# Shaping a minibinder for the UPF0122 protein H9684_11735

A phenylalanine flanked by an aspartate and a tyrosine stands out near the start of the target, the UPF0122 protein H9684_11735 from Bacillota. It belongs to a largely helical site that mixes aromatic and charged side chains. The sequence used here may be just one domain of the protein.

Target sequence: MEISLLFDFYGDMLTEKQRDVVELYYNDDLSLAEIAENAGITRQGVRDSIKRAEAQLLEMEDRLGLARRFRSVREGFEAIQAAAREIQELNARFGYSREIEQRVQTILDLSRQLSEE

Starting minibinder, 91 residues: MSDDDDDDFDEDDEEGGMTPAELREEIEELIRKLRRMLSKSPSSFFVNYIRSRVDSVEDGLSSDMDPSQLLKALRKLKRKLRLFKAFRARR

Modelled complex:
Amino acid sequence: MEISLLFDFYGDMLTEKQRDVVELYYNDDLSLAEIAENAGITRQGVRDSIKRAEAQLLEMEDRLGLARRFRSVREGFEAIQAAAREIQELNARFGYSREIEQRVQTILDLSRQLSEE
Amino acid sequence: MSDDDDDDFDEDDEEGGMTPAELREEIEELIRKLRRMLSKSPSSFFVNYIRSRVDSVEDGLSSDMDPSQLLKALRKLKRKLRLFKAFRARR
């Protein structure tokens, strides 16, 4: 689980100082030394603030699971599409049903729209 | 401090030196961008989540917000834009 993804979900739950440091480090790609200079604190202070923020982000994900659910939904679309294609192929080979084809095509159409974007 | 965005001072810009008007313009542009992207997407759990977060930021805006509050709103929108882009990224 990537910390930058967790920050995009939970960043509002961090303190303002933690949020600012994490933004600079993960999204602006500043080094610890550059962040320390910007914030007027030591490099160790920046490292400590990042470590605390990372621990809080991981704790929030442990409790709320939004990033896991987000990833599961994306992976689920891919799995649904694959399964629907298999059903479509089986229906074509082993006693075609128009009703099955209609339902499978609806599933594929919805999955395709989400996948193409 | 009235000229912190010009040639002689950037020190205030690093800590959010944009005017409220500039911040509001950025927020409005980002909301329009997100709305355009959302309108092209079929309804789904994730699309509805992002839409609700954009709605929440837009509904929370008031005419008397200071630059710090506006910057917080802008950063919320930027985080949601990154989530939306990550959802659509191919690997």

All structures and outcomes here are computational predictions, and real binding may differ. Each variant is compared with the parent, meaning the best design so far. Mutations are always in the binder, which at the outset has no reliably placed pose on the target.

## 1. Lys40 to Leu and Phe87 to Trp

The first variant removes a charge from the binder's helix 1 and enlarges an aromatic ring in its helix 3. Neither old residue has a contact that can be trusted. Predicted affinity falls, and the starting design remains the parent. The variant is also poorly placed, so contacts offer no explanation.

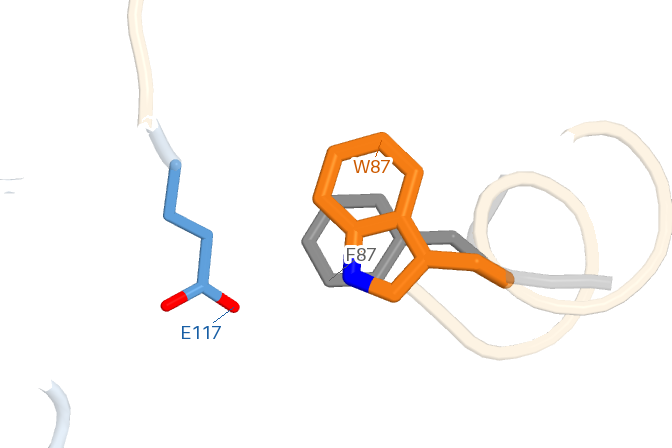
Phe87 to Trp near target Glu117, with the old binder overlaid on the new pose; old side chains are gray, new ones orange and target residues blue. In every panel, a dashed line is a polar contact in that particular model; only those that persist from model to model count as bonds in the text.

## 2. Phe87 to Asn

The same phenylalanine, still without a known partner, becomes a small polar amide. The result is a drop in predicted affinity, and the mutation is discarded. The pose remains too uncertain to show why.

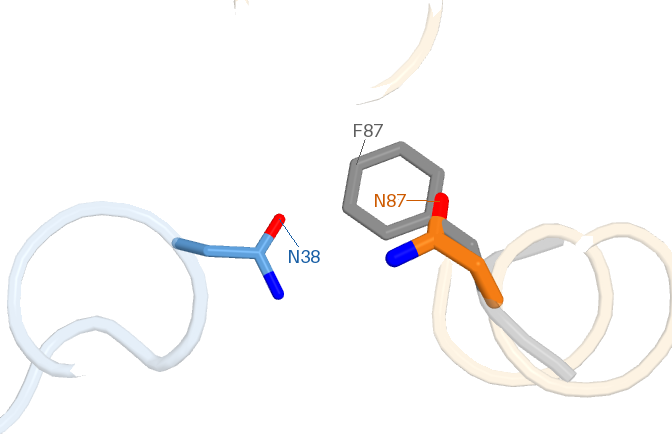
Phe87 to Asn near target Asn38, with the old binder overlaid on the new pose.

## 3. Phe87 to Val

Valine keeps position 87 hydrophobic but gives up the ring. Predicted affinity falls here too, so Phe87 stays. No dependable pose emerges, though the two single mutations together suggest that a smaller side chain suits this position poorly.

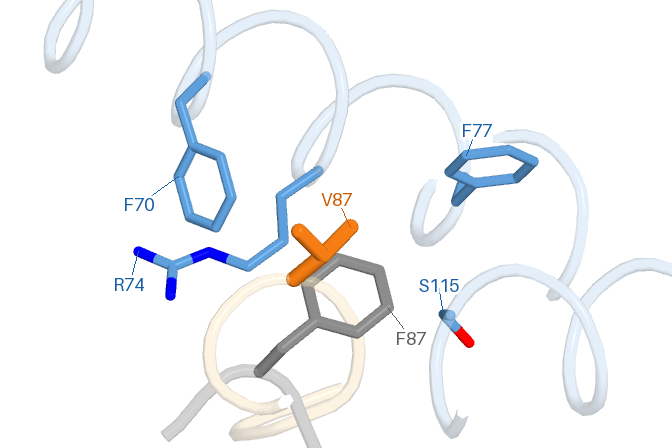
Phe87 to Val with target Phe70, Arg74, Phe77 and Ser115.

## 4. Phe46 to Ile and Lys72 to Gln

A ring in the binder's helix 2 becomes a branched aliphatic group, and a lysine in helix 3 becomes neutral. Neither has established contacts in the parent. Predicted affinity rises, and this variant becomes the parent.

A credible pose now appears. Ile46 rests against the target's Phe9 and Phe70, while Gln72 hydrogen-bonds to the target's Glu16. Isoleucine may fit between those rings more easily than phenylalanine, but the gain cannot be assigned to either mutation alone.

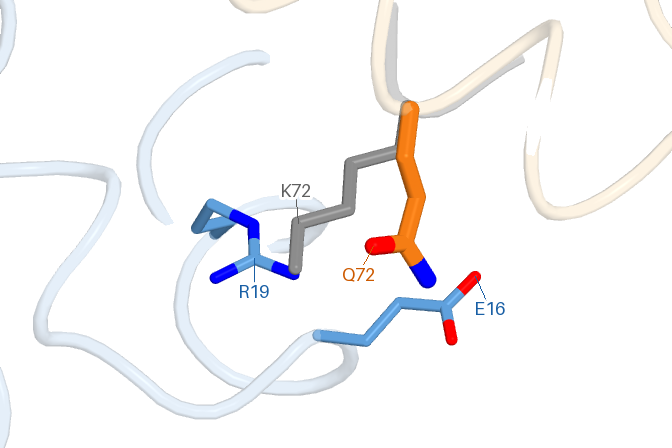
Lys72 to Gln with target Glu16 and Arg19.

## 5. Phe45 to Ile and Arg91 to Gln

Phe45, in helix 2, lies against the target's Arg69 and Phe70. The binder's terminal Arg91 sits near a like charge, the target's Arg74. With isoleucine and glutamine in their places, predicted affinity falls sharply, and the parent is kept.

The pose is no longer reliable. Removing a repulsion would ordinarily help, so the lost ring is the likelier cause, although it is not tested separately.

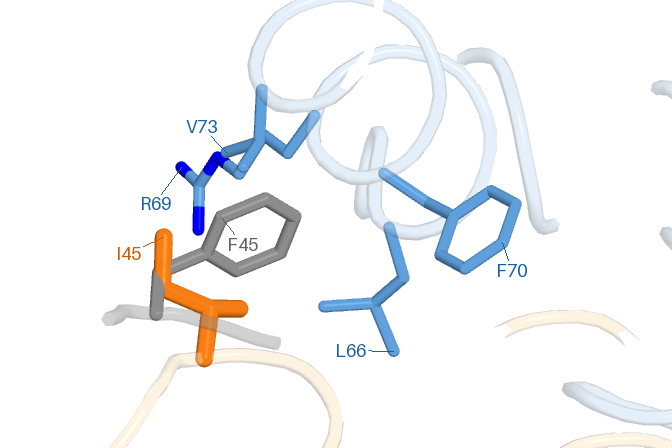
Phe45 to Ile with target Leu66, Arg69, Phe70 and Val73.

## 6. Phe45 to Gln and Ala86 to Asp

Here Phe45, the partner of the target's Arg69 and Phe70, turns polar. Ala86 in helix 3, whose backbone hydrogen-bonds to the target's Arg74, turns acidic. A large fall in predicted affinity rules out the pair.

The binder again loses its defined placement. Glutamine probably cannot replace the ring's broad nonpolar face, and aspartate may be unwelcome near the target's acidic side chains.

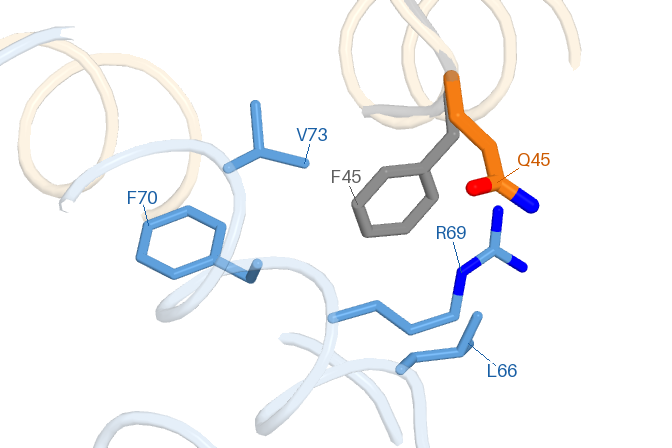
Phe45 to Gln with target Leu66, Arg69, Phe70 and Val73, the variant overlaid on the earlier pose.

## 7. Ala86 to Arg and Phe87 to Trp

Two neighbours in helix 3 grow larger. Ala86 offers only its backbone bond to the target's Arg74, while Phe87 touches the target's Phe70, Val73 and Arg74. Predicted affinity rises, and both mutations are carried forward.

Arg86 keeps the backbone bond and forms salt bridges with the target's Glu2 and Asp8. It also hydrogen-bonds to the target's Ser4 and lies along Ser4 and Leu5. Trp87 covers the target's Phe70 and Arg74. Arginine's reach into an acidic patch is an attractive explanation, but the tryptophan may contribute, despite being part of the discarded first variant.

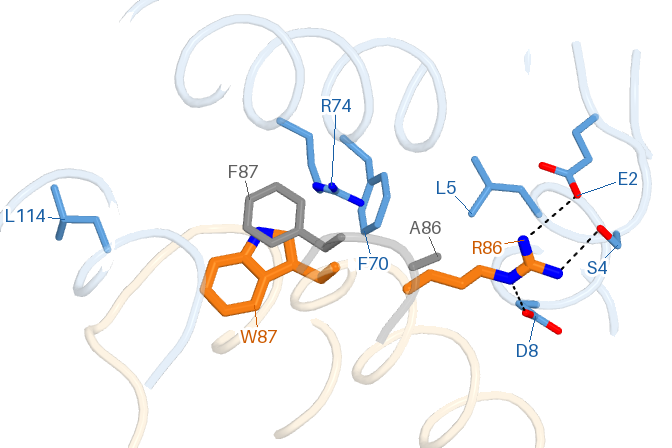
Ala86 to Arg and Phe87 to Trp with target Glu2, Ser4, Leu5, Asp8, Phe70, Arg74 and Leu114.

## 8. Ile46 to Tyr

Ile46, nestled against the target's Phe9 and Phe70, is exchanged for a hydroxyl-bearing ring. Predicted affinity falls steeply, so isoleucine stays.

No trustworthy pose survives. Since the designs with phenylalanine here also lack one, the space probably suits a compact hydrophobic group better than an aromatic ring.

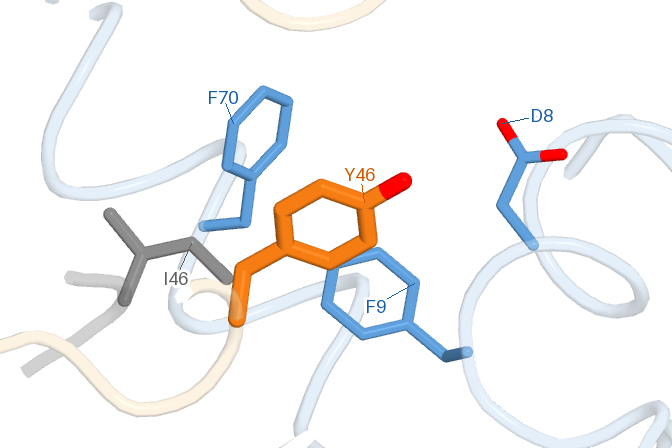
Ile46 to Tyr with target Asp8, Phe9 and Phe70.

## 9. Leu83 to Phe and Arg86 to Lys

Leu83 in helix 3 contacts the target's Asp8, Phe9 and Phe70, and Arg86 bridges the target's Glu2 and Asp8. Both replacements preserve the general chemistry. Predicted affinity nevertheless falls a long way, and the parent stands.

The placement becomes uncertain. Phenylalanine may crowd the target's rings, or lysine may fail to reproduce arginine's spread of hydrogen bonds; this variant cannot distinguish the two.

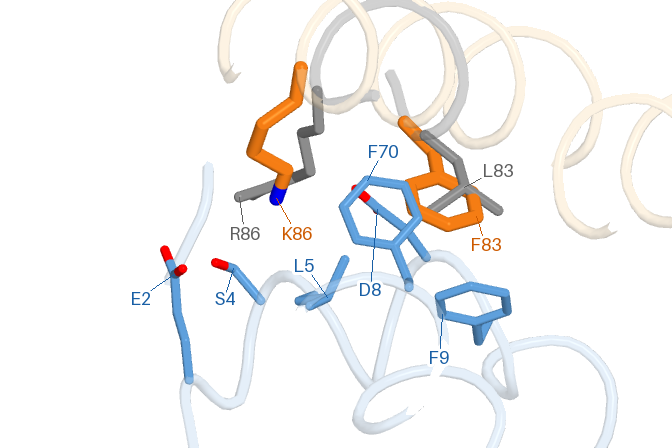
Leu83 to Phe and Arg86 to Lys with target Glu2, Ser4, Leu5, Asp8, Phe9 and Phe70, the variant overlaid on the earlier pose.

## 10. Ile46 to Asp and Tyr49 to Phe

Both positions lie in helix 2. Ile46 meets the target's Phe9 and Phe70, while Tyr49 leans on the target's Phe9 and Leu66 and hydrogen-bonds to the Phe9 backbone. The variant is dropped after a large fall in predicted affinity.

Its pose is unresolved. A carboxylate among aromatic rings is probably costly, and phenylalanine lacks the hydroxyl for the backbone bond. Either could be enough.

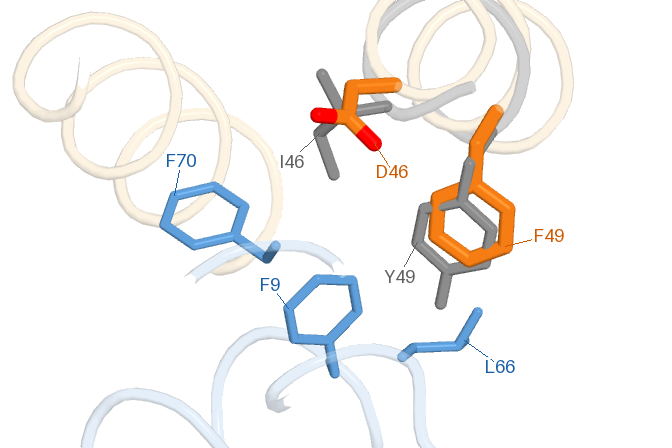
Ile46 to Asp and Tyr49 to Phe with target Phe9, Leu66 and Phe70, the variant overlaid on the earlier pose.

## 11. Gln72 to Tyr and Lys80 to Tyr

Two polar residues of helix 3 become tyrosines. Gln72 touches the target's Glu16 and hydrogen-bonds to it and to Arg19; Lys80 bonds to the backbone of the target's Asp8 and Phe9. Predicted affinity is essentially unchanged, and the parent is retained.

Tyr72 rests on the target's Arg19, Tyr80 hydrogen-bonds to the target's Asp12, and the binder's Phe45 gains contact with the target's Val73. The new interactions appear roughly to offset those lost.

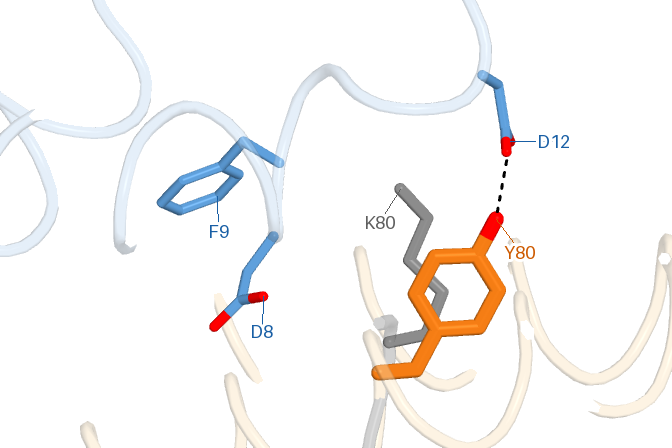
Lys80 to Tyr with target Asp8, Phe9 and Asp12.

## 12. Arg75 to Leu and Arg79 to Thr

Two arginines leave helix 3. Arg75 forms a salt bridge with the target's Asp20. Arg79 forms one with the target's Asp12 and touches Phe7, Asp8 and Gly11, but also approaches the target's positive Arg19. Predicted affinity rises markedly, making this the new parent.

Leu75 lies against the target's Arg19 and Glu23, and Thr79 against its Phe7 and Asp8. The binder's Gln72 now bonds to the target's Asp20. The binder's Lys76 comes against the target's Arg19 despite their like charges, and Arg86 stops leaning on the target's Ser4. Shorter, neutral side chains may let the helix settle more snugly, outweighing the lost salt bridges.

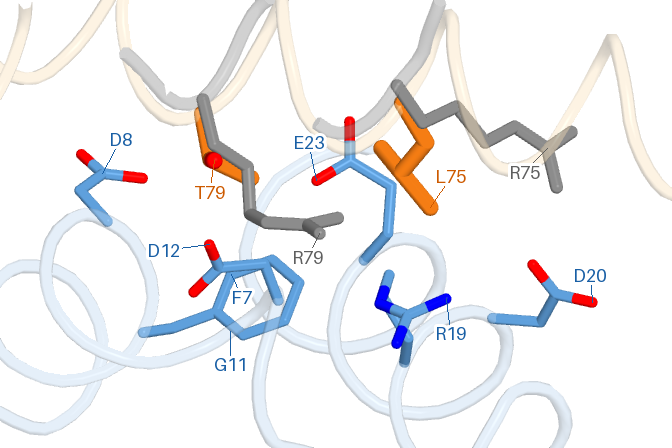
Arg75 to Leu and Arg79 to Thr with target Phe7, Asp8, Gly11, Asp12, Arg19, Asp20 and Glu23.

## 13. Phe45 to Gln and Trp87 to Tyr

Phe45 covers the target's Arg69 and Phe70, and Trp87 now covers its Phe70, Val73 and Arg74. Replacing them brings a steep fall in predicted affinity, and neither mutation is kept.

The pose dissolves, as it does in every variant that gives up Phe45. That pattern implicates the ring, although a second mutation accompanies it each time.

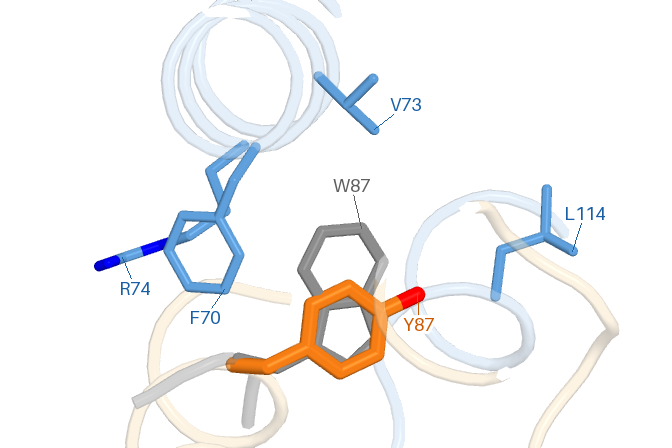
Trp87 to Tyr with target Phe70, Val73, Arg74 and Leu114, the variant overlaid on the earlier pose.

## 14. Pro42 to Thr and Lys76 to Asn

Pro42, in the loop before helix 2, touches the target's Leu114. Lys76 in helix 3 lies along the target's Asp12 and Arg19, close to the latter's charge. Predicted affinity falls heavily, leaving the parent in place.

The variant has no settled pose. Proline may hold the loop in shape, and lysine's long chain may offer packing that asparagine cannot. Removing a nearby like charge is evidently no guarantee of a gain.

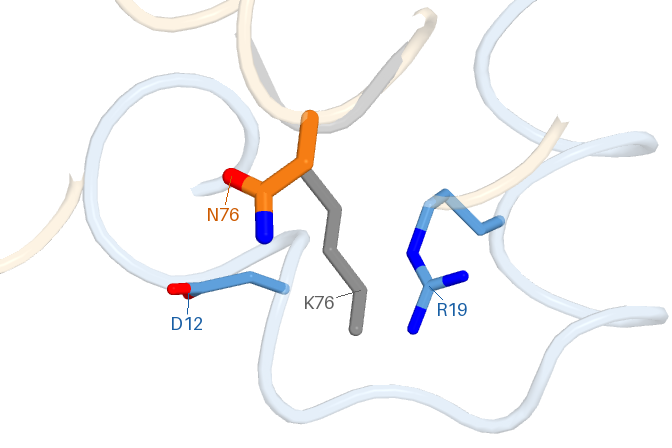
Lys76 to Asn with target Asp12 and Arg19, the variant overlaid on the earlier pose.

## 15. Tyr49 to Phe

This mutation removes only a hydroxyl from Tyr49, which contacts the target's Phe9 and Leu66 and bonds to the Phe9 backbone. The fall in predicted affinity is large, and tyrosine is retained.

The binder can no longer be placed with confidence. Because the ring remains, the backbone hydrogen bond is probably what fixes helix 2 in position. Its loss could also account for variant 10 without any help from Asp46.

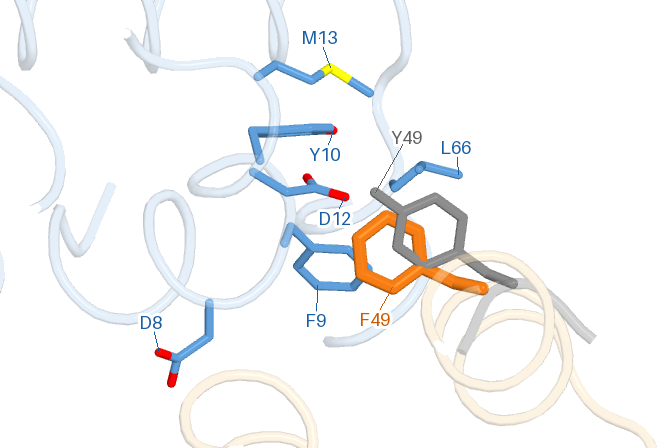
Tyr49 to Phe with target Asp8, Phe9, Tyr10, Asp12, Met13 and Leu66, the variant overlaid on the earlier pose.

## 16. Glu11 to Ser

The binder's Glu11 lies in its acidic N-terminal loop and has no lasting contact with the target. With serine there, predicted affinity rises, and the variant becomes the parent.

Ser11 makes no steady contact either, and the binder's Ser68 loses a hydrogen bond to the target's Glu16. The contacts do not explain the gain; less negative charge facing an acidic site is only a possibility.

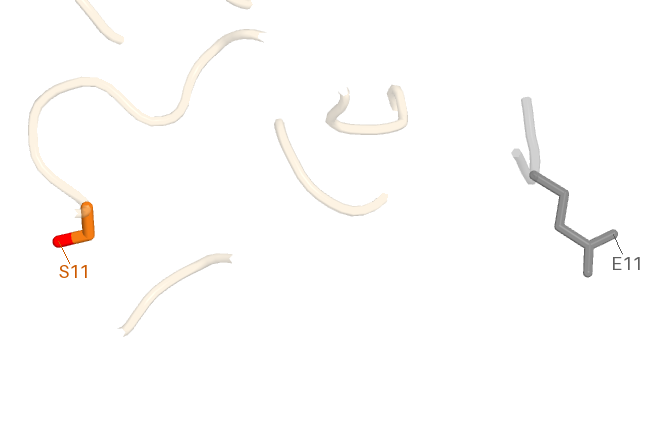
Glu11 to Ser, with the old binder overlaid on the new pose and no target residue close enough to draw.

## 17. Arg32 to Glu and Thr79 to Arg

Arg32, in helix 1 and without a steady target partner, reverses its charge. Thr79, which touches the target's Phe7 and Asp8, reverts to arginine. Predicted affinity falls substantially, and the parent is unchanged.

Glu32 stays clear of the target. Arg79 regains its salt bridge to the target's Asp12, along with its closeness to Arg19. The binder's Leu75 loses the target's Arg19 and Glu23, and Gln72 switches its bond from the target's Asp20 to Glu16. The long arginine may be displacing this end of helix 3.

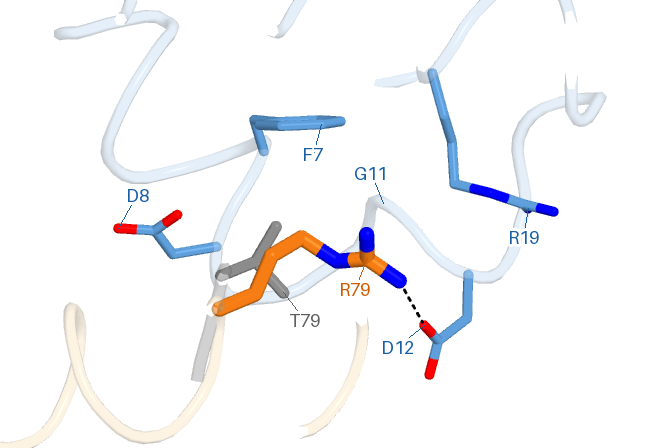
Thr79 to Arg with target Phe7, Asp8, Gly11, Asp12 and Arg19.

## 18. Ser68 to Asp and Thr79 to Arg

Ser68 in helix 3 only grazes the target's Glu16. It becomes aspartate, while Thr79, against the target's Phe7 and Asp8, again becomes arginine. Predicted affinity suffers a large fall, and both mutations are discarded.

Asp68 finds no stable partner. Arg79 again pairs with the target's Asp12 near Arg19, Leu75 loses its contacts, and Gln72 makes the same switch. The binder's Arg90 also approaches the target's Arg74. The same rearrangement with two different companion mutations points to Arg79 as the likely cause.

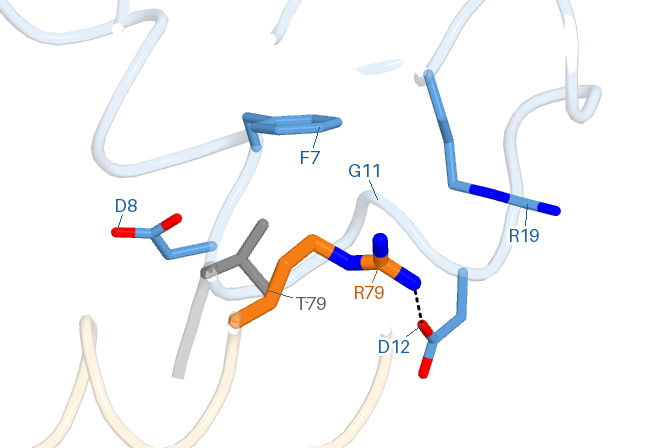
Thr79 to Arg with target Phe7, Asp8, Gly11, Asp12 and Arg19.

## The resulting design

The best design is variant 16, with a confidently modelled interface and a predicted affinity far above the start. It carries Glu11 to Ser, Phe46 to Ile, Lys72 to Gln, Arg75 to Leu, Arg79 to Thr, Ala86 to Arg and Phe87 to Trp.

Final sequence: MSDDDDDDFDSDDEEGGMTPAELREEIEELIRKLRRMLSKSPSSFIVNYIRSRVDSVEDGLSSDMDPSQLLQALLKLKTKLRLFKRWRARR

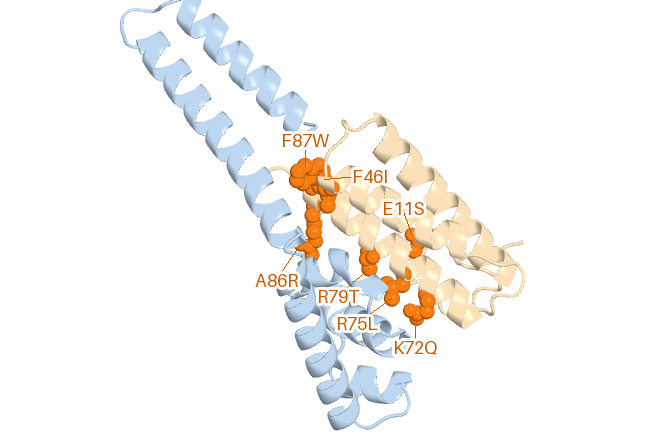
The final complex, with the target pale blue, the binder pale orange and side chains that differ from the start as orange spheres.

## What the target wants from a binder

The predictions favor a close-fitting hydrophobic cover over the target's Phe9 and Phe70. The binder supplies aromatic rings at 45 and 87, aliphatic side chains at 46 and 83, and a tyrosine at 49 whose hydroxyl reaches the Phe9 backbone. Single mutations support Ile46 and Tyr49 most directly.

Around that core, they favor positive charge where the target's acids lie. Binder Arg86 meets Glu2 and Asp8, Arg82 meets Asp8 and Glu23, and Lys80 meets Asp12. Near the target's Arg19, neutral binder residues are preferred at 75 and 79, namely leucine and a short threonine, with Gln72 providing hydrogen bonds. Positions 72 and 80 together tolerate tyrosine.

The predictions argue against a ring at binder position 46, losing the hydroxyl at 49 and, less directly, losing the ring at 45. They also disfavor arginine at 79, where a salt bridge appears to cost the packing beside it.